User: A phenylalanine ends the target's proline-rich tail and forms part of the binding site. The target is the bacterial nucleoid-associated protein HMPREF9465_02344: MRGFGGGMGGLMAQAQKMQAKIAKVQEEIAAMEVAGESGGGAVKVVITGKHECKSVVIDPSVVDPEDVEMLQDLIQLAFNSAQTRLSEISEERMRKEVPLPPGMKLPF
The starting design is a 93-residue minibinder: SNPFAELISPEMILDGGGLLVIMTIVRLIENGEVDLTSEELDLFVEFLEENIEIFKNDKSPKGQRALRVLRKALKLMKEAKREAEEEERRRNQ

A model of the two together, with the target as the first chain:
């Protein structure tokens, strides 16, 4: 295997290959869309892998002008659910595609 | 003209991918799978020190993550450099 037992040139070649694999996975993650839900599906938030909010869908049954706090909580929960799911999918894909040193946790 | 800085930008370090590359380089050096000269190891140490300076006042979670990893890498590389210098000194006696 090129890079093993080598000097600086071998190290840089191996690092460039690893960087290319990481960049590809990051690009794939950035293109993903991930949904989060709350209130039994009454609120659904879709975010991209770039953390952009693509859509918010709210069932009118949870829209009550006299209880705006509940709606705010449901939106926050749906968004946080989407972010948690994105983080889990991102970590799983990175571990699958990029070899990590044994026992090393991802730095994110 | 630091080749590590040309390979790994502060943006890559902040995004996390650069940190994975840095820790892989550290592991290869520690395991003896790559044999760097003292000068080449100095370049890697300088690269780590420069990026620590860049992020030292970054209070964001990603900036703090970068600092933790960069500082650990620096500590390990300074230990590796001391061990290499001690072995060279012993051989020259």
């Amino acid at each position: 295997m090129r890079g093993f037992g080598g000097g600086m040139g071998g190290l840089m070649a191996q690092a460039q290959k690893m960087q290319a694999k990481i960049a590809k996975v990051q690009e794939e993650i950035a293109a993903m869309e991930v949904a989060g839900e709350s209130g039994g599906g009454a609120v659904k938030v879709v975010i991209t892998g770039k953390h952009e909010c693509k859509s918010v869908v709210i069932d009118p049954s949870v829209v009550d002008p006299e209880d705006v706090e509940m709606l705010q909580d449901l939106i926050q929960l749906a968004f946080n659910s989407a972010q948690t799911r994105l983080s889990e999918i991102s970590e799983e894909r990175m571990r699958k595609e990029v070899p990590l040193p044994p026992g090393m946790k991802l730095p994110f | 003209s630091n080749p590590f800085a040309e390979l790994i930008s502060p943006e890559m370090i902040l995004d996390g991918g650069g940190l994975l590359v840095i820790m892989t380089i550290v592991r290869l050096i520690e395991n003896g799978e790559v044999d760097l000269t003292s000068e080449e190891l100095d370049l890697f140490v300088e690269f780590l020190e420069e990026n620590i300076e860049i992020f030292k006042n970054d209070k964001s979670p990603k900036g703090q993550r970068a600092l933790r990893v960069l500082r650990k890498a620096l500590k390990l590389m300074k230990e590796a450099k001391r061990e290499a210098e001690e072995e060279e000194r012993r051989r020259n006696q």
How do the two fit together?

Expert: The binder's third helix lies between a methionine-rich target helix and the tail ending in F108. Binder F4, L7 and L36 cover target residues around M8, L11 and M12, while binder R65 reaches the tail's tip. All structures and binding effects here are computed estimates that only experiments could confirm.

User: What do the binder swaps L20->Q, L28->M and E33->W together do to affinity?

Expert: They lower it, by prediction. Binder L20 starts out nestled among target I22, M94, L100 and P107, whereas L28 and E33 only graze the target. The mutant cannot be placed reliably, so its contacts are unknown. A polar group in that oily pocket is a plausible cause, but this mutant cannot separate the swaps.

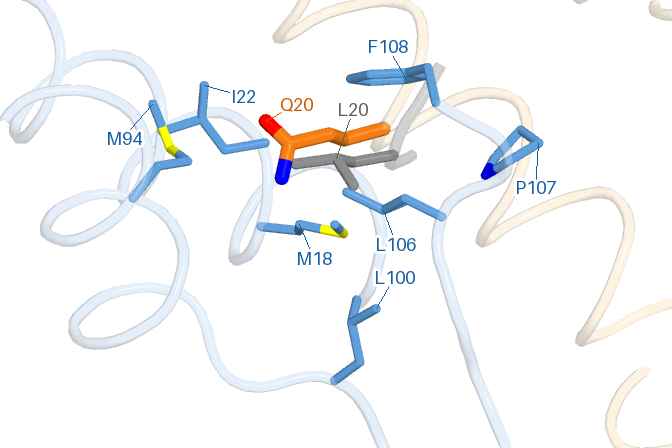
L20->Q near target I22, M94, L100 and P107, with the old side chain gray, the new one orange and target residues blue. Only one of the repeated predictions is pictured each time, with dashes for its possible hydrogen bonds; the description keeps to bonds found in a majority of the models.

User: With just E33->Q, would you call the binder stronger or weaker?

Expert: Neither; predicted binding is comparable. This binder loop residue skims the target's glycine-rich start both before and after, so its negative charge seems to matter little.

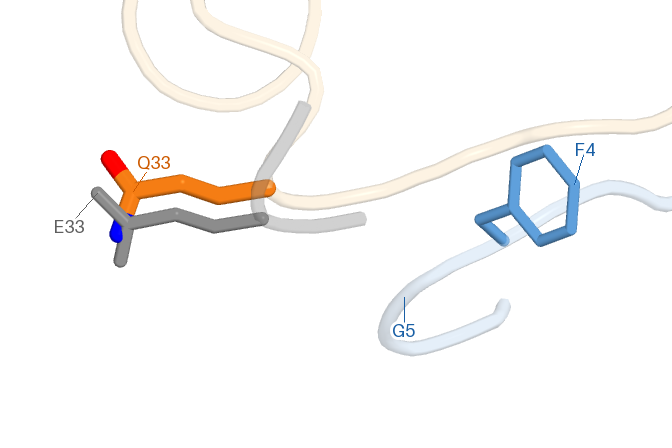
E33->Q beside target F4 and G5.

User: Would L19->F hurt how the binder sticks?

Expert: Yes, it's predicted to hurt. Binder L19 rests against target P107. The phenylalanine keeps that contact and adds M104 and L106, but neighboring binder L20 loses its hold on P107. The ring may shift the tail, so touching more of it need not mean fitting it better.

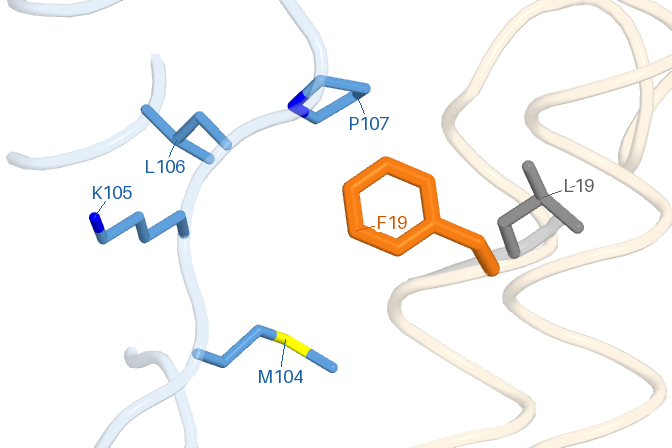
L19->F with target M104, L106 and P107.

User: What does R65->L do to affinity?

Expert: Nothing meaningful; predicted affinity holds steady. Binder R65 hydrogen-bonds to the backbone of target P107 and leans on P107 and F108. Leucine keeps only the nonpolar contact with P107, suggesting that the hydrogen bond is dispensable.

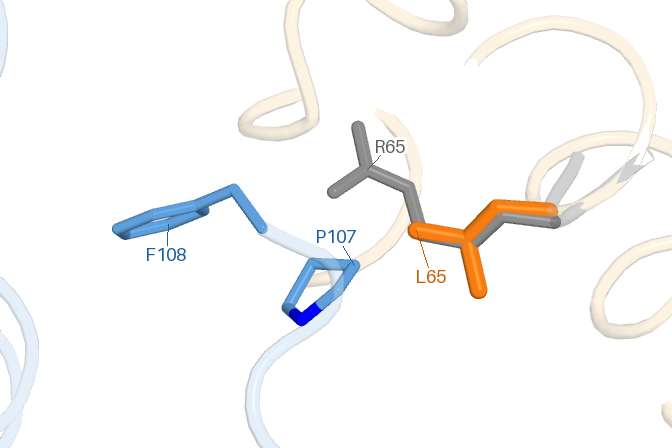
R65->L with target P107 and F108.

User: Is the binder stronger or weaker with R65->K?

Expert: Neither, according to the prediction. Lysine retains the positive charge and the contact with target F108, but gives up P107 and the hydrogen bond. The position appears tolerant, and the starting sequence remains the best design so far.

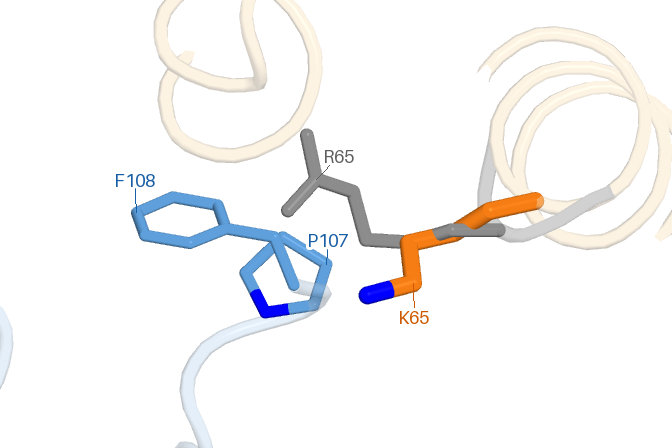
R65->K with target P107 and F108.

User: Would L20->Q on its own hurt binding?

Expert: Yes, weaker binding is predicted, and again no dependable bound arrangement emerges. This swap is therefore enough to do harm without the other two. Glutamine is close to leucine in size, but its amide needs hydrogen-bond partners, which the side chains of target I22, M94, L100 and P107 probably cannot supply.

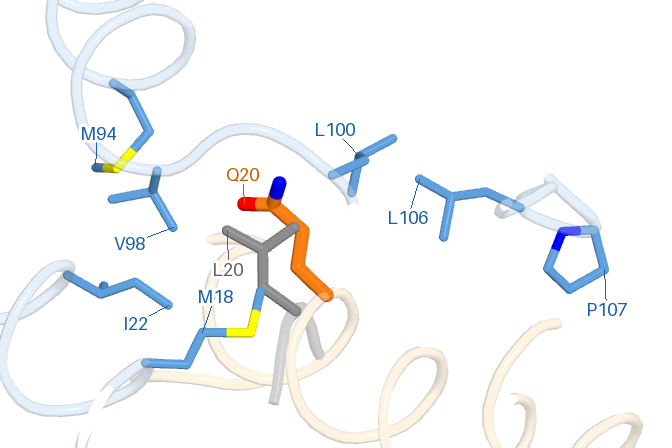
L20->Q among target M18, I22, M94, L100 and P107.

User: What do R27->D, E40->Q and Q93->N do to affinity?

Expert: They raise predicted affinity, making this the best design so far. Binder D27 still touches target P101, though the arginine's hydrogen bond to the P102 backbone is gone. Binder Q40 meets target M8 as the glutamate did, and position 93 has no lasting contact either way. The contacts don't explain the gain, and no single swap can take credit. All three carry forward.

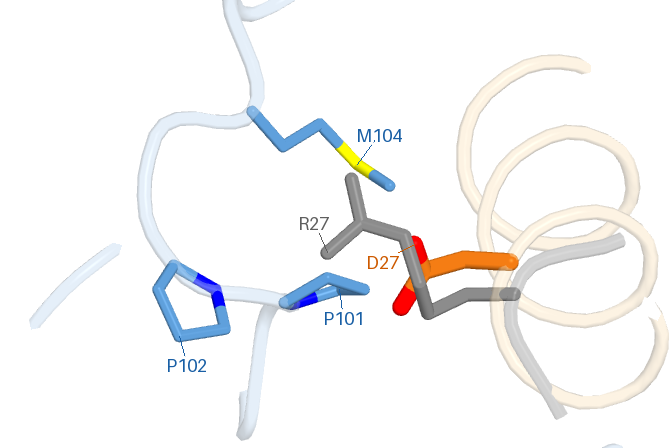
R27->D near target P101, P102 and M104.

User: Would adding I25->V, V34->P and Q40->L give a stronger or weaker binder?

Expert: Weaker, in the prediction. Binder V25 still reaches target L11, but P34 lets go of it, and position 40 moves from M8 to L11. Binder L28, I29 and E33 also gather at L11, while binder F4 and L36 lose M8 and binder L7 loses its backbone hydrogen bond to target Q19. Uncovering M8 may be the cost, though which swap causes it is unclear.

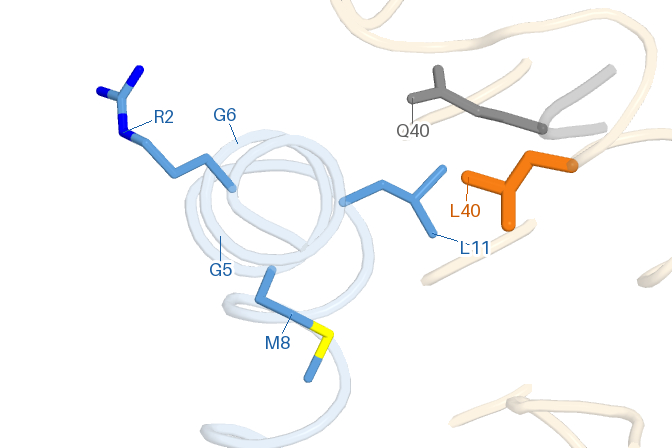
Q40->L near target M8 and L11.

User: Would P3->Q hurt the binder's grip?

Expert: No, the prediction shows no real effect. Binder P3 only brushes target M12, and glutamine brushes M8 and M12, consistent with a position at the rim. Farther off, binder L20 trades target F108 for M18.

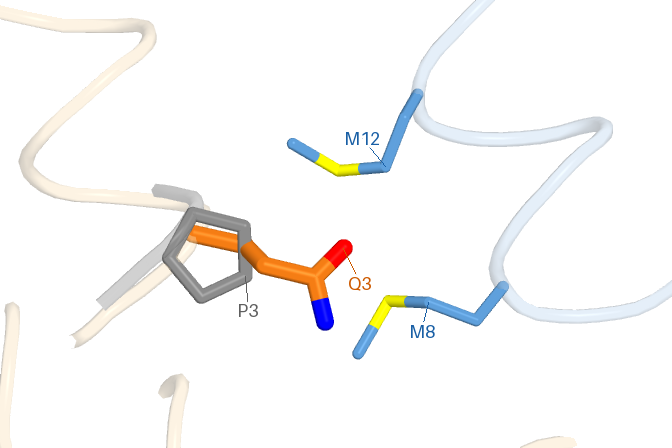
P3->Q beside target M8 and M12.

User: What does D35->Q do to affinity?

Expert: Predicted affinity stays about level. In the best design so far, binder D35 makes only glancing contact with target R2, G6 and G7. Q35 forms a backbone-to-backbone hydrogen bond with G6, while binder R65 slips off target F108. That bond needs no particular side chain, and the starting design has it with aspartate.

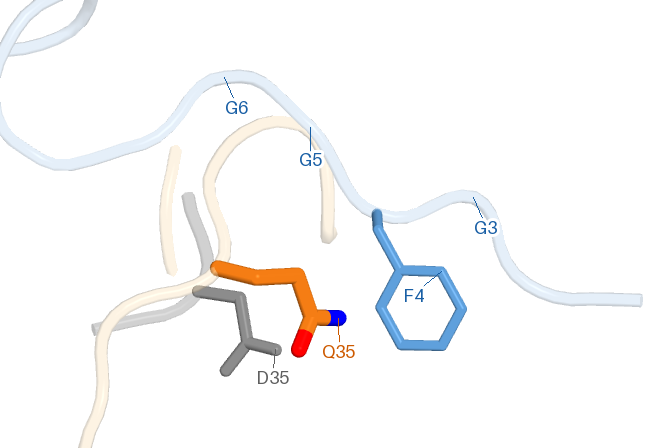
D35->Q beside target G3, F4, G5 and G6.

User: Does T24->I make the binder stronger or weaker?

Expert: Stronger, as modelled. Binder T24 touches target M18 and P101; isoleucine keeps M18 and reaches V98 in place of P101. Both side chains branch near the backbone, but isoleucine is larger and lacks the hydroxyl, which probably suits these nonpolar neighbors. Binder D15 also gains a hydrogen bond to target Q26. The swap joins the best design so far.

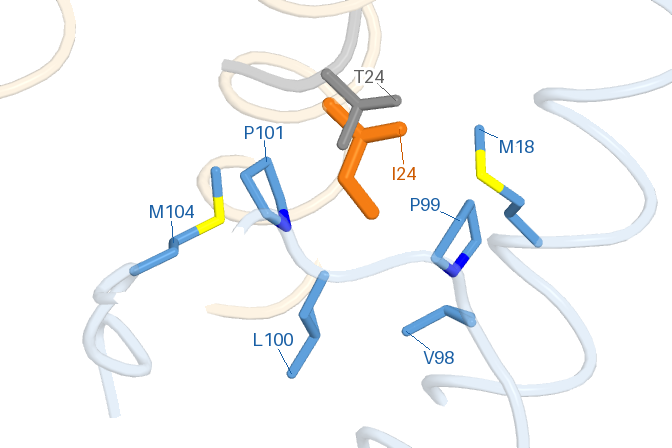
T24->I with target M18, V98 and P101.

User: Would D15->S, G17->H and R65->M hurt binding?

Expert: Yes, they're predicted to hurt. Binder S15 loses the aspartate's hydrogen bond to target Q26 and merely grazes F108. H17 presses against target I22, Q26 and F108, which glycine hardly reached, and forms its own bond to Q26. Binder M65 keeps P107 but loses F108 and the hydrogen bond. Since position 65 tolerates leucine and lysine, crowding at 17 or losing D15 seems likelier to matter, but neither is isolated.

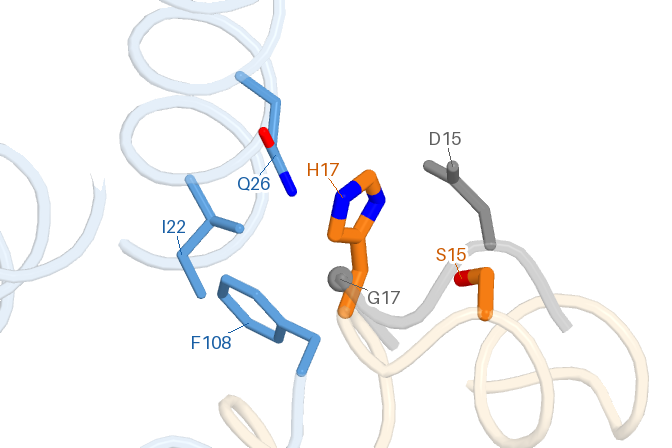
G17->H and D15->S near target I22, Q26 and F108.

User: What does L36->M do to affinity?

Expert: Little, by prediction. Binder L36 sits snugly against target M8 and L11, and methionine touches them only lightly. Meanwhile binder P3 picks up M8, and the backbone of binder D15 bonds to target Q26, perhaps offsetting the looser fit. The leucine stays.

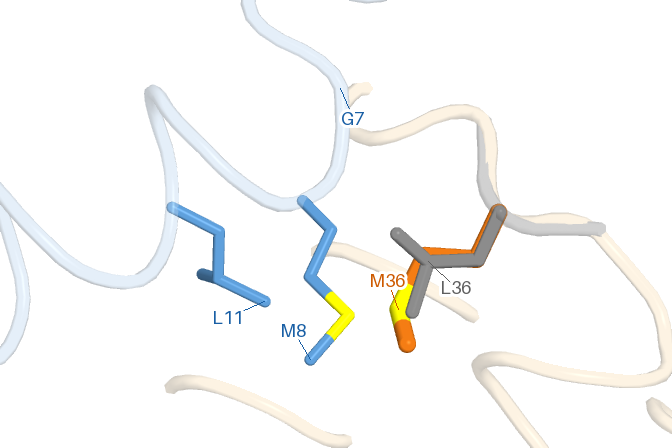
L36->M with target G7, M8 and L11.

User: Would you call the E33->F mutant stronger or weaker?

Expert: Neither; it's expected to bind much as before. Binder E33 skims target G6, and the phenylalanine just skims target F4. A large hydrophobic group seems to earn nothing here, probably because it finds no pocket.

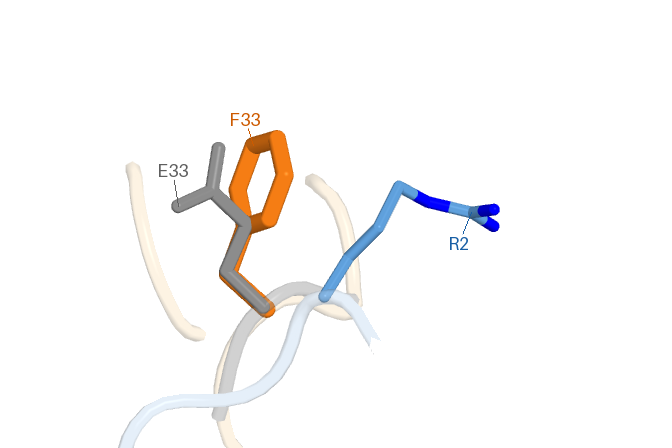
E33->F with target R2.

User: Would D15->E, V34->T and Q40->F hurt how it sticks?

Expert: Yes, binding is predicted to suffer. The longer binder E15 loses the hydrogen bond to target Q26, T34 leaves target L11, and F40 stays on M8. Binder F4, I25 and L36 all lose L11 too. New contacts, from binder L7 to Q19, L28 to Q14 and I29 to L11, apparently don't compensate. Both the lost bond and the disturbed cluster around L11 could contribute.

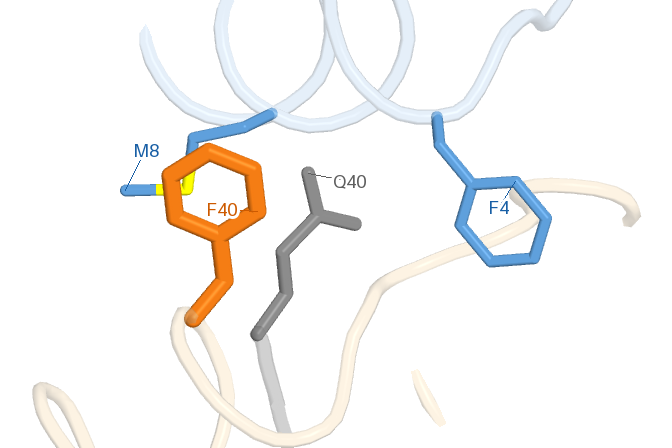
Q40->F near target F4 and M8.

User: What does V21->L do to affinity?

Expert: It raises predicted affinity, and the swap is kept. In the design it is made from, binder V21 fits closely only against target Q19. Leucine spans A15, M18, Q19 and I22. Its extra carbon probably fills space along the target helix, and leucine also suits a helical backbone better than valine.

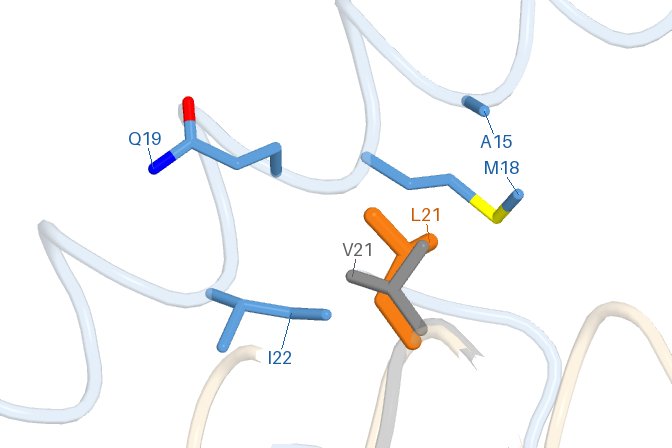
V21->L against target A15, M18, Q19 and I22.

User: Which design is best overall?

Expert: The one carrying V21->L, T24->I, R27->D, E40->Q and Q93->N. It is predicted to bind far better than the start, with a confidently modelled interface. Its sequence is: SNPFAELISPEMILDGGGLLLIMIIVDLIENGEVDLTSEQLDLFVEFLEENIEIFKNDKSPKGQRALRVLRKALKLMKEAKREAEEEERRRNN

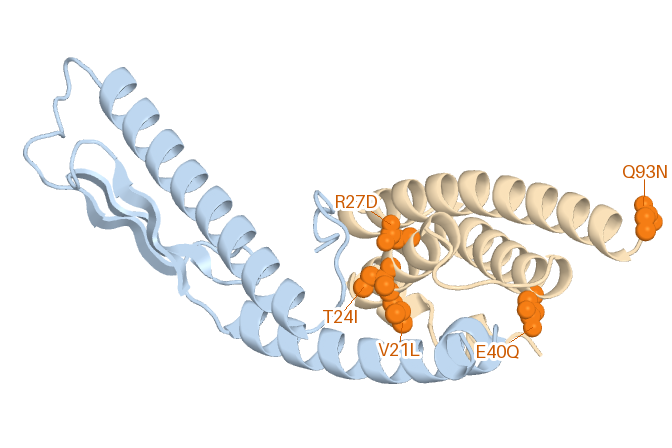
The final complex, with the target pale blue, the binder pale orange and side chains that differ from the start as orange spheres.

User: So what does this target want from a binder?

Expert: The predictions favor well-fitted aliphatic side chains along the binder's third helix. L20 occupies the pocket formed by target I22, M94, L100 and the end of the tail, L21 lies along the target helix from A15 to I22, and I24 bridges M18 and V98. Binder L19 and M23 hold the tail at P107 and M104.

They also favor keeping target M8, L11 and M12 covered by hydrophobic binder residues F4, L7, I25, V34 and L36, and retaining binder D15 for its hydrogen bonds to target Q26. That evidence is less direct, coming largely from combined swaps. Binder D27, Q40 and N93 are supported only as a group, while positions 3, 33, 35 and 65 accept the single swaps tried with little predicted change.

The predictions argue against glutamine at binder position 20, phenylalanine at 19, and combinations that loosen the cluster around target M8 and L11 or put a bulky residue at 17 while removing D15. Extra contacts alone do not ensure better predicted binding: added bulk appears to help where it fills nonpolar space without disturbing the neighbors.